# Fitting a helical minibinder to a blue copper domain

A loop proline, with a histidine next door and a methionine nearby, marks this site on a blue (type 1) copper domain-containing protein from Alphaproteobacteria. An 88-residue minibinder meets it with helices 1 and 2.

Target sequence: MLQRYYIKDRISEELQVEMLEMSYSPEILYSEVGDKIIWPKSKGHNVEFIAGPTGFSPPKRSKMNKQFDVVLDIPGVYYYWCTPHKGTGMIGLIVVGKDISNKNEISNAKAVGKSKKKLAGLIEKLND

Starting binder: SDEDEDVEVIIDILLAISRYVMREIKEVERKLKKNGGNNKKLKKERDENKDVFRDLVEQLQNLYKEHPGLFDPERIKTLEELIKFLRW

Predicted starting complex, target first:
């Protein structure tokens, strides 16, 4: 029944997020269900997911200095940080499937130090 | 183990960031003394840096509780220095 809805016609993409000295680039990534998201390795950095839409089970934080890949299968807003740099504001968002319905839950997620103000600012930037 | 090596990298980055933020707080406090403590911008900057510092030290203390064997004498000495400054 649901197979009549042509989800298979879209080609999944590979998207990259760079880990710069004190930030991710882009800080807000827009992706679709099935896209592969890649953080190329960068010294002094990792990826640790903090929150996401209902049903999301965050993976174990990625190893420092190593590439990390993920496929996010649930539409919604996801929030992650660099483990040692979270207090200085190194955080990012991923919006899967143009779904921002959970943004208020994400805005209330754990934030420390400079990431508190940064998270609020990124949430305000989400496009409809 | 690979996990221990990973945690050691995190510890050393946190120690380095904490020392940097400590220096920034000392510099802002020095500027406040020169201005009689009457600068709202400097007071806000000091308070924000102190909040960041407290969080960084808390992260290090949690890592010490979880991985005490990864704190060699030099790392312990540095952590003790940061804790003393936190209480300053």
């Amino acid at each position: 029944m649901l197979q009549r809805y042509y989800i298979k016609d879209r080609i999944s993409e590979e998207l990259q997020v760079e880990m710069l000295e004190m930030s991710y680039s882009p800080e807000i990534l827009y992706s679709e269900v099935g896209d592969k998201i890649i953080w190329p390795k960068s010294k002094g950095h990792n990826v640790e997911f903090i929150a996401g839409p209902t049903g999301f089970s965050p993976p174990k934080r990625s190893k420092m200095n190593k590439q990390f890949d993920v496929v996010l299968d649930i539409p919604g807003v996801y929030y992650y940080w660099c483990t040692p740099h979270k207090g200085t504001g190194m955080i990012g968002l991923i919006v899967v499937g143009k779904d921002i319905s959970n943004k208020n839950e994400i805005s209330n997620a754990k934030a420390v130090g400079k990431s508190k103000k940064k998270l609020a600012g990124l949430i305000e930037k989400l496009n409809d | 183990s690979d996990e221990d090596e990973d945690v050691e990298v995190i510890i050393d980055i946190l120690l380095a960031i904490s020392r940097y933020v400590m220096r920034e707080i000392k510099e802002v406090e020095r500027k406040l003394k020169k201005n009689g403590g009457n600068n709202k911008k400097l007071k806000k900057e000091r308070d924000e840096n102190k909040d960041v510092f407290r969080d960084l030290v808390e992260q290090l203390q949690n890592l010490y509780k979880e991985h005490p064997g990864l704190f060699d004498p030099e790392r312990i000495k540095t952590l003790e220095e940061l804790i003393k400054f936190l209480r300053w």

Every structure and outcome here is a prediction, with no binding measurements behind it. Each round edits the reference, meaning the best binder so far, and edits carry forward only when the variant outperforms it.

## Helix 1 and the target's loops

Round 1: What does E3H do at the start of helix 1?

Result: Predicted affinity decreases. Binder E3 forms a salt bridge with target K60, whereas histidine lacks the negative charge and only grazes target R61.

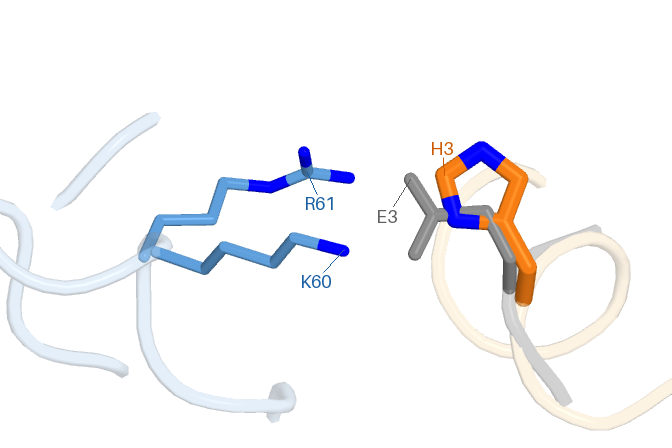
E3H beside target K60 and R61, with the old side chain gray, the new one orange and target residues blue. Dashes in these pictures mark polar contacts in a single prediction; a bond that most other predictions lack is treated as absent in the text.

Round 2: How does I10V fare?

Result: It underperforms badly in silico. Binder I10 nestles against target M64, T83 and P84, and the variant cannot be placed reliably. Valine, one carbon smaller, may underfill this patch.

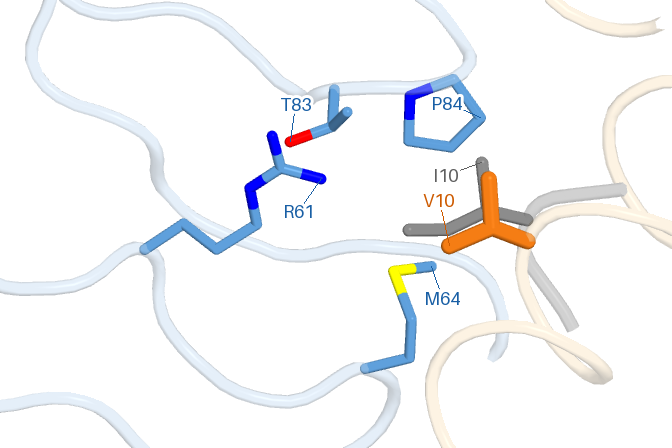
I10V with target R61, M64, T83 and P84.

Round 3: What about D6Y with I17N?

Result: Predicted affinity decreases sharply. Binder D6 pairs with target R61, touches K63 and M64, and hydrogen-bonds to the M64 backbone, while binder I17 rests against target H85. The variant has no dependable pose, and neither edit can be blamed alone.

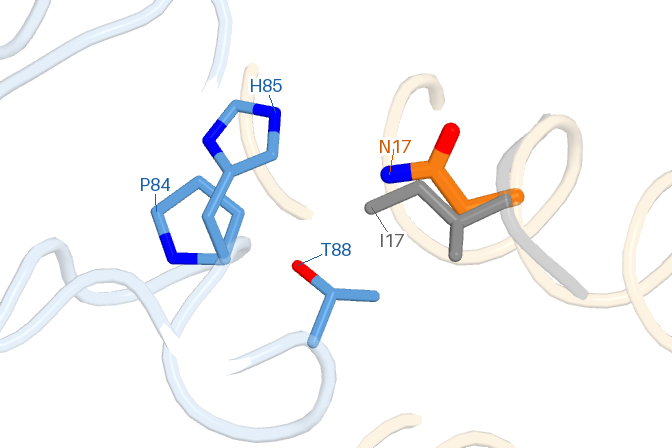
I17N laid onto the reference pose, near target P84, H85 and T88.

## Helix 2 beside a target lysine

Round 4: What happens with V52R?

Result: The variant underperforms in silico. Binder V52 lies against target G113 and K114. Arginine reaches target T88 but brings positive charge close to K114, so repulsion is a likely cause.

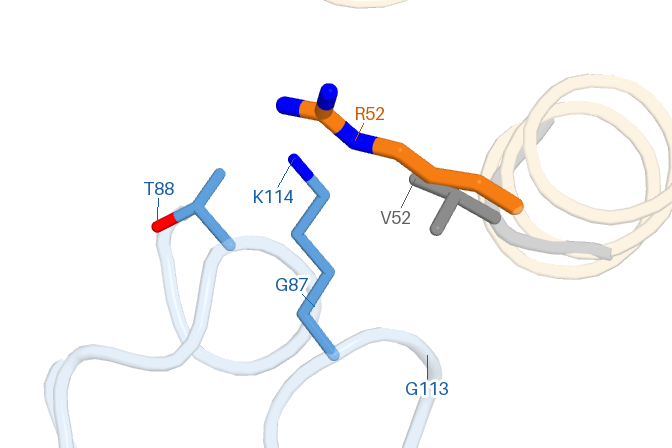
V52R among target G87, T88, G113 and K114.

## Along helix 1

Round 5: Does V7T matter?

Result: Predicted affinity is essentially unchanged, and V7 stays. Valine and the similarly shaped threonine both merely brush target R61.

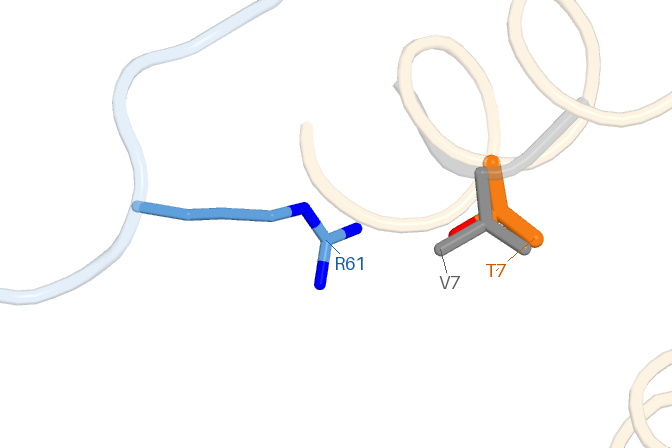
V7T near target R61.

Round 6: How do I13L and L14F work together?

Result: They underperform by a wide margin in silico. Both positions still touch target P84, now joined by binder I17, but position 13 loses target G44. The new shapes may fit poorly despite being hydrophobic.

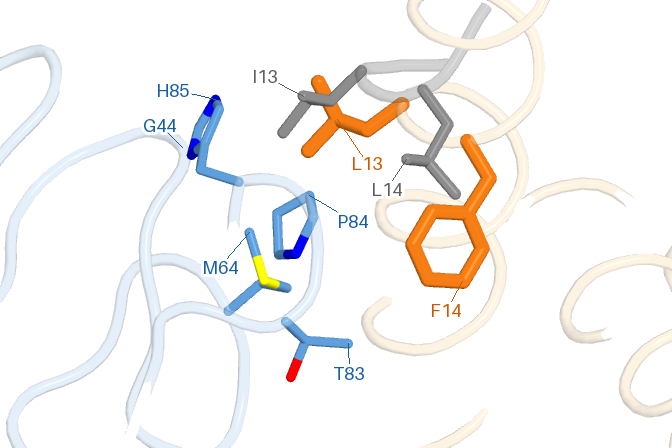
I13L and L14F with target G44, M64, T83, P84 and H85.

Round 7: What does D6F do?

Result: Predicted affinity decreases steeply, and no trustworthy pose emerges. Phenylalanine can make neither the salt bridge to target R61 nor the hydrogen bond to the M64 backbone, which probably explains the loss.

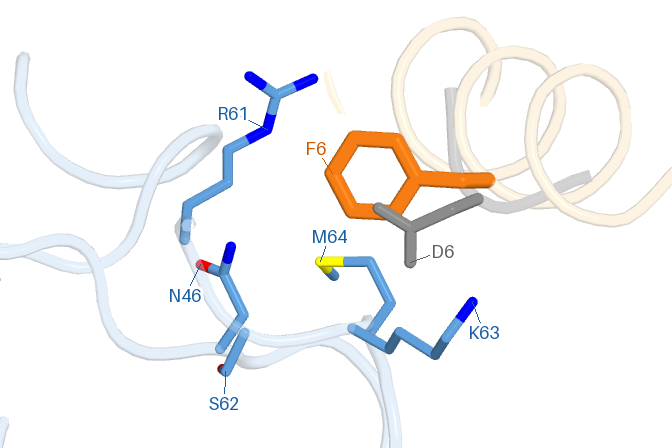
D6F beside target N46, R61, S62, K63 and M64.

Round 8: And I17Y?

Result: It strongly underperforms in silico. Tyrosine contacts target T88 instead of H85. Helix 2 gains contacts with target G87, G113 and K116, but binder D6 no longer leans on target M64, and binder Q59 loses its hydrogen bond to target K86. The large ring may shift the whole binder.

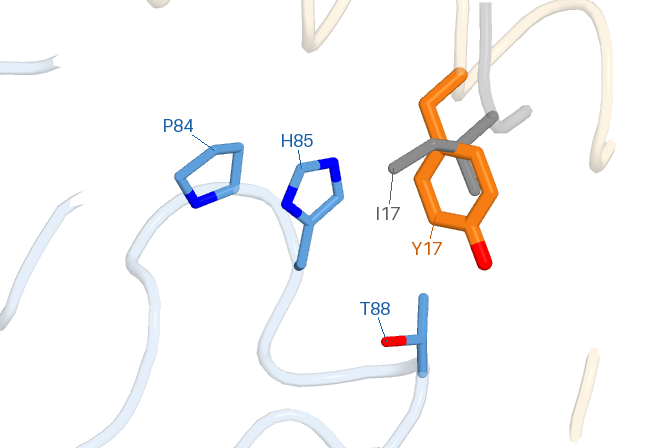
I17Y with target P84, H85 and T88.

## Polar contacts on helices 1 and 2

Round 9: What follows from Q59A on helix 2?

Result: A large decrease in predicted affinity. Binder Q59 lies along target K86 and hydrogen-bonds to it, while the short alanine keeps no lasting contact. A new hydrogen bond from binder D55 to the target G113 backbone apparently cannot compensate.

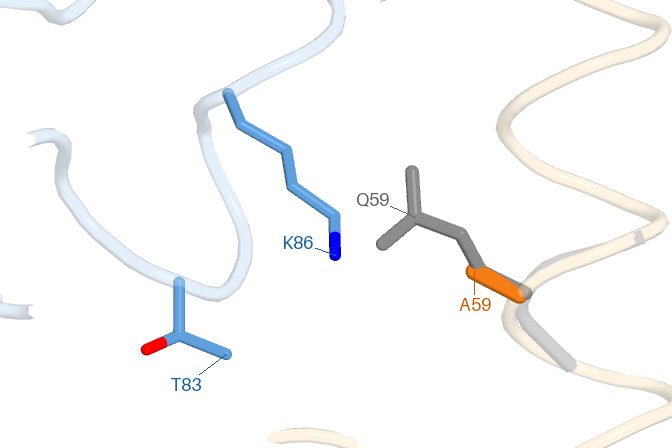
Q59A near target T83 and K86.

Round 10: How does E3L compare?

Result: It underperforms the reference in silico. Like histidine, leucine gives up the salt bridge to target K60 and only skims R61, suggesting that charge is what helps here.

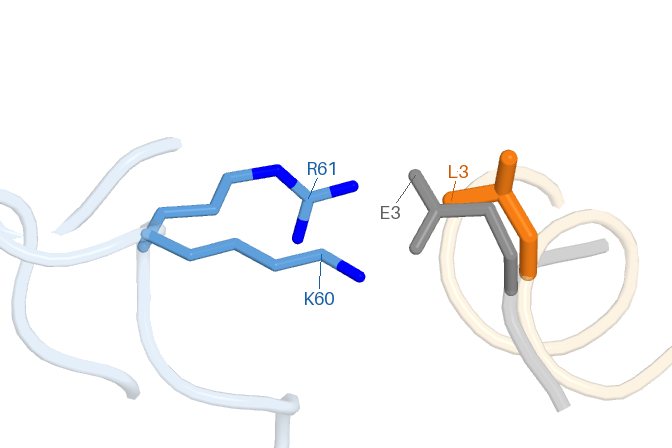
E3L beside target K60 and R61.

Round 11: What about D6N with I17V?

Result: Predicted affinity decreases. Binder N6 hydrogen-bonds to the backbone of target S62 and M64 and still touches K63, but the R61 salt bridge is gone. Binder V17 hardly reaches target H85 and T88. This round cannot separate the two effects.

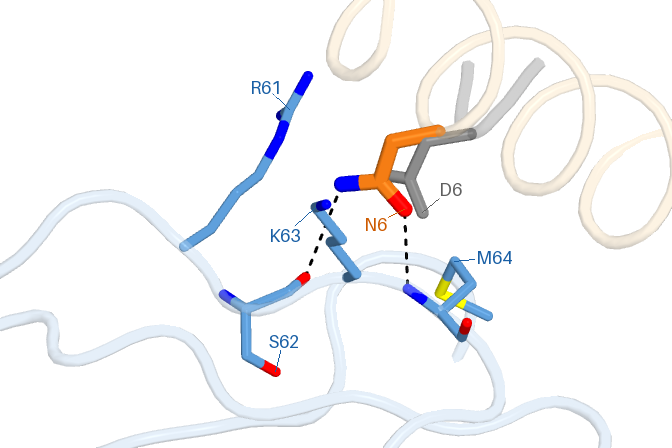
D6N with target R61, S62, K63 and M64.

## The proline patch, and helix 3

Round 12: How do I13G and L14I fare?

Result: The pair underperforms heavily in silico. Binder I14 retains target P84, but glycine, lacking a side chain, loses target G44 and scarcely meets P84. Binder I17 picks up target M22 and T88, while binder D6 and D55 stop pressing against target M64 and V112, respectively. Glycine may leave a gap or loosen the helix, though its effect is not isolated.

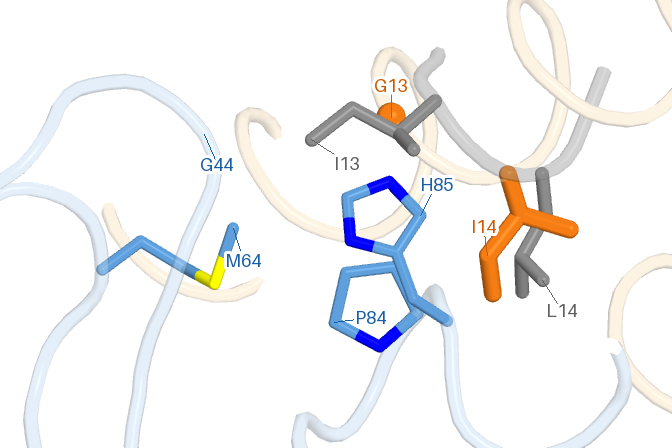
I13G and L14I with target G44, M64, P84 and H85.

Round 13: Does I83V on helix 3 make a difference?

Result: Predicted affinity holds about level, so binder I83 stays. Neither side chain has sustained contact with the target.

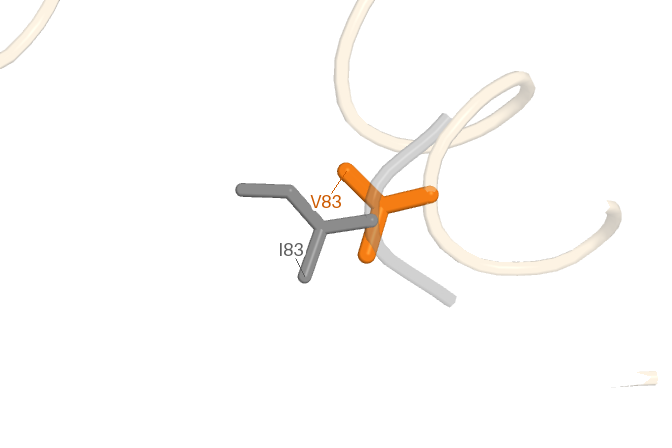
Binder I83V, with no target residue close enough to draw.

Round 14: What do I10L and I13T do together?

Result: Predicted affinity increases greatly, and this becomes the reference. Binder L10 and T13 both sit against target M64 and P84, letting go of T83 and G44, respectively. Binder I17 gains target P84, and binder V52 gains target G87.

The gain comes despite the loss of binder E3's salt bridge, Q59's hydrogen bond and D6's nonpolar contact with target M64. A better fit around the methionine and proline may outweigh these losses, but the credit belongs to the pair.

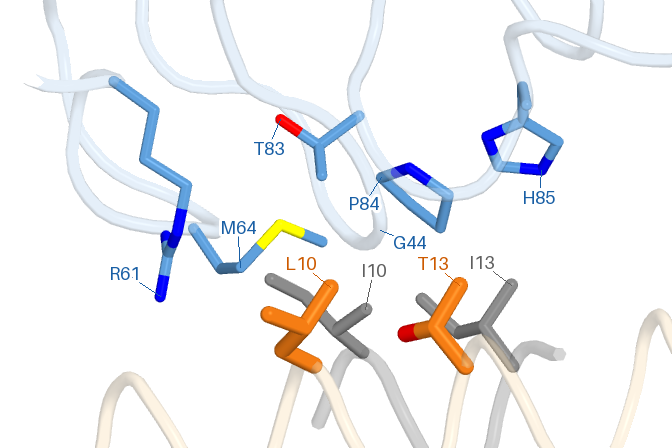
I10L and I13T with target G44, R61, M64, T83, P84 and H85.

Round 15: What about D2P with T13V?

Result: Little changes in silico, and neither edit is kept. Position 2 only brushes target K63 either way. Valine meets target M64 and P84 as threonine does, hinting that shape matters more than the hydroxyl.

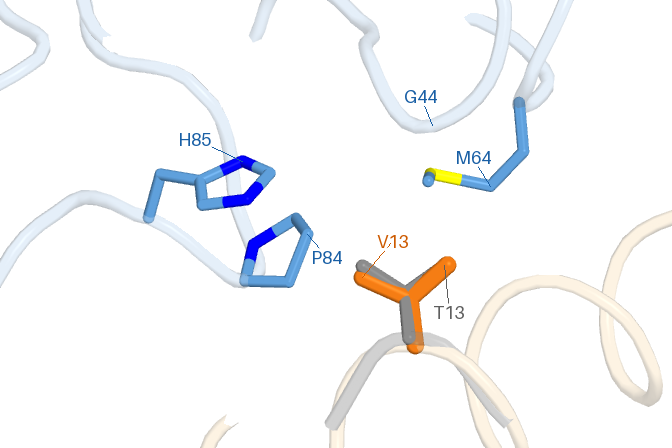
T13V with target G44, M64, P84 and H85.

## The flanks of the patch

Round 16: What does I17V do alone?

Result: It outperforms the reference in silico and replaces it. Valine keeps target H85 and drops P84, which does not explain the gain. The outcome points to D6N as the liability in round 11, although the reference then was different.

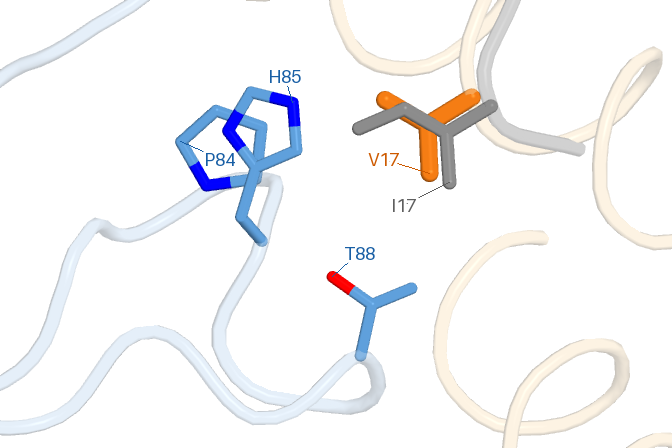
I17V beside target P84, H85 and T88.

Round 17: How do V9A and V52A fare?

Result: Predicted affinity increases, and both edits are kept. Binder A9 still touches target M64, and binder A52 still touches target G87. Binder D51 now settles against target G113 and hydrogen-bonds to its backbone. Smaller side chains may let the helices approach more closely, but neither edit is tested alone.

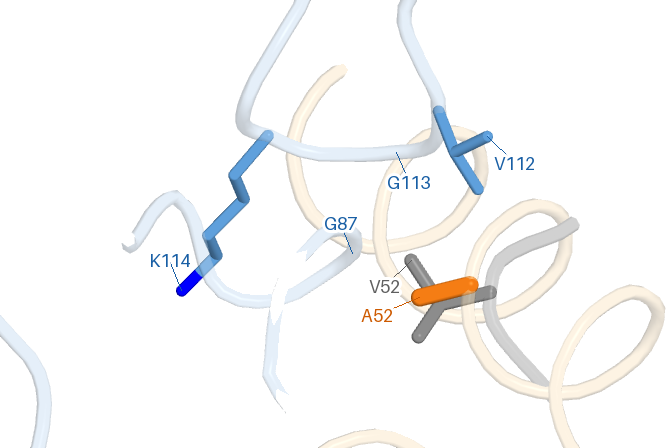
V52A among target G87, V112, G113 and K114.

## The whole interface

The best design comes from round 17 and carries V9A, I10L, I13T, I17V and V52A. It far outperforms the starting binder in silico, and its interface is predicted with confidence.

Final binder: SDEDEDVEALIDTLLAVSRYVMREIKEVERKLKKNGGNNKKLKKERDENKDAFRDLVEQLQNLYKEHPGLFDPERIKTLEELIKFLRW

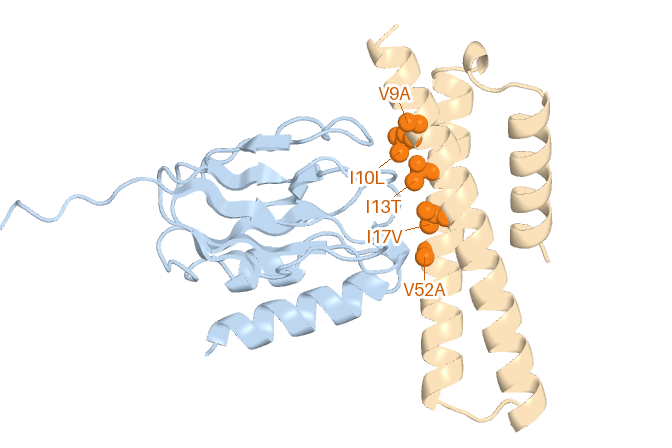
The final complex, with the target pale blue, the binder pale orange and side chains that differ from the start as orange spheres.

The predictions favor a compact, mostly nonpolar face on helix 1 covering target M64, P84 and H85. On the binder, that means leucine at 10 and 14, a small branched residue such as threonine at 13, and valine at 17. Alanines at 9 and 52 are favored as a pair.

Around this core, acidic side chains complement the target's positive charges. Binder D6 pairs with target R61 and bonds to the M64 backbone, and every variant replacing it underperforms in silico. In the final model, binder D2, E45, D51 and D55 pair with target K63, K114, K116 and K86, respectively, and binder Y20 covers target M22, though no round isolates these contacts. Binder E3 and Q59 help the starting design but are absent from the final interface.

The predictions disfavor aromatic rings at binder positions 6 and 17, valine at 10 and arginine at 52, along with the pairs I13L with L14F and I13G with L14I. What they favor for this target is modest side chains fitted closely around the proline, bordered by negative charge.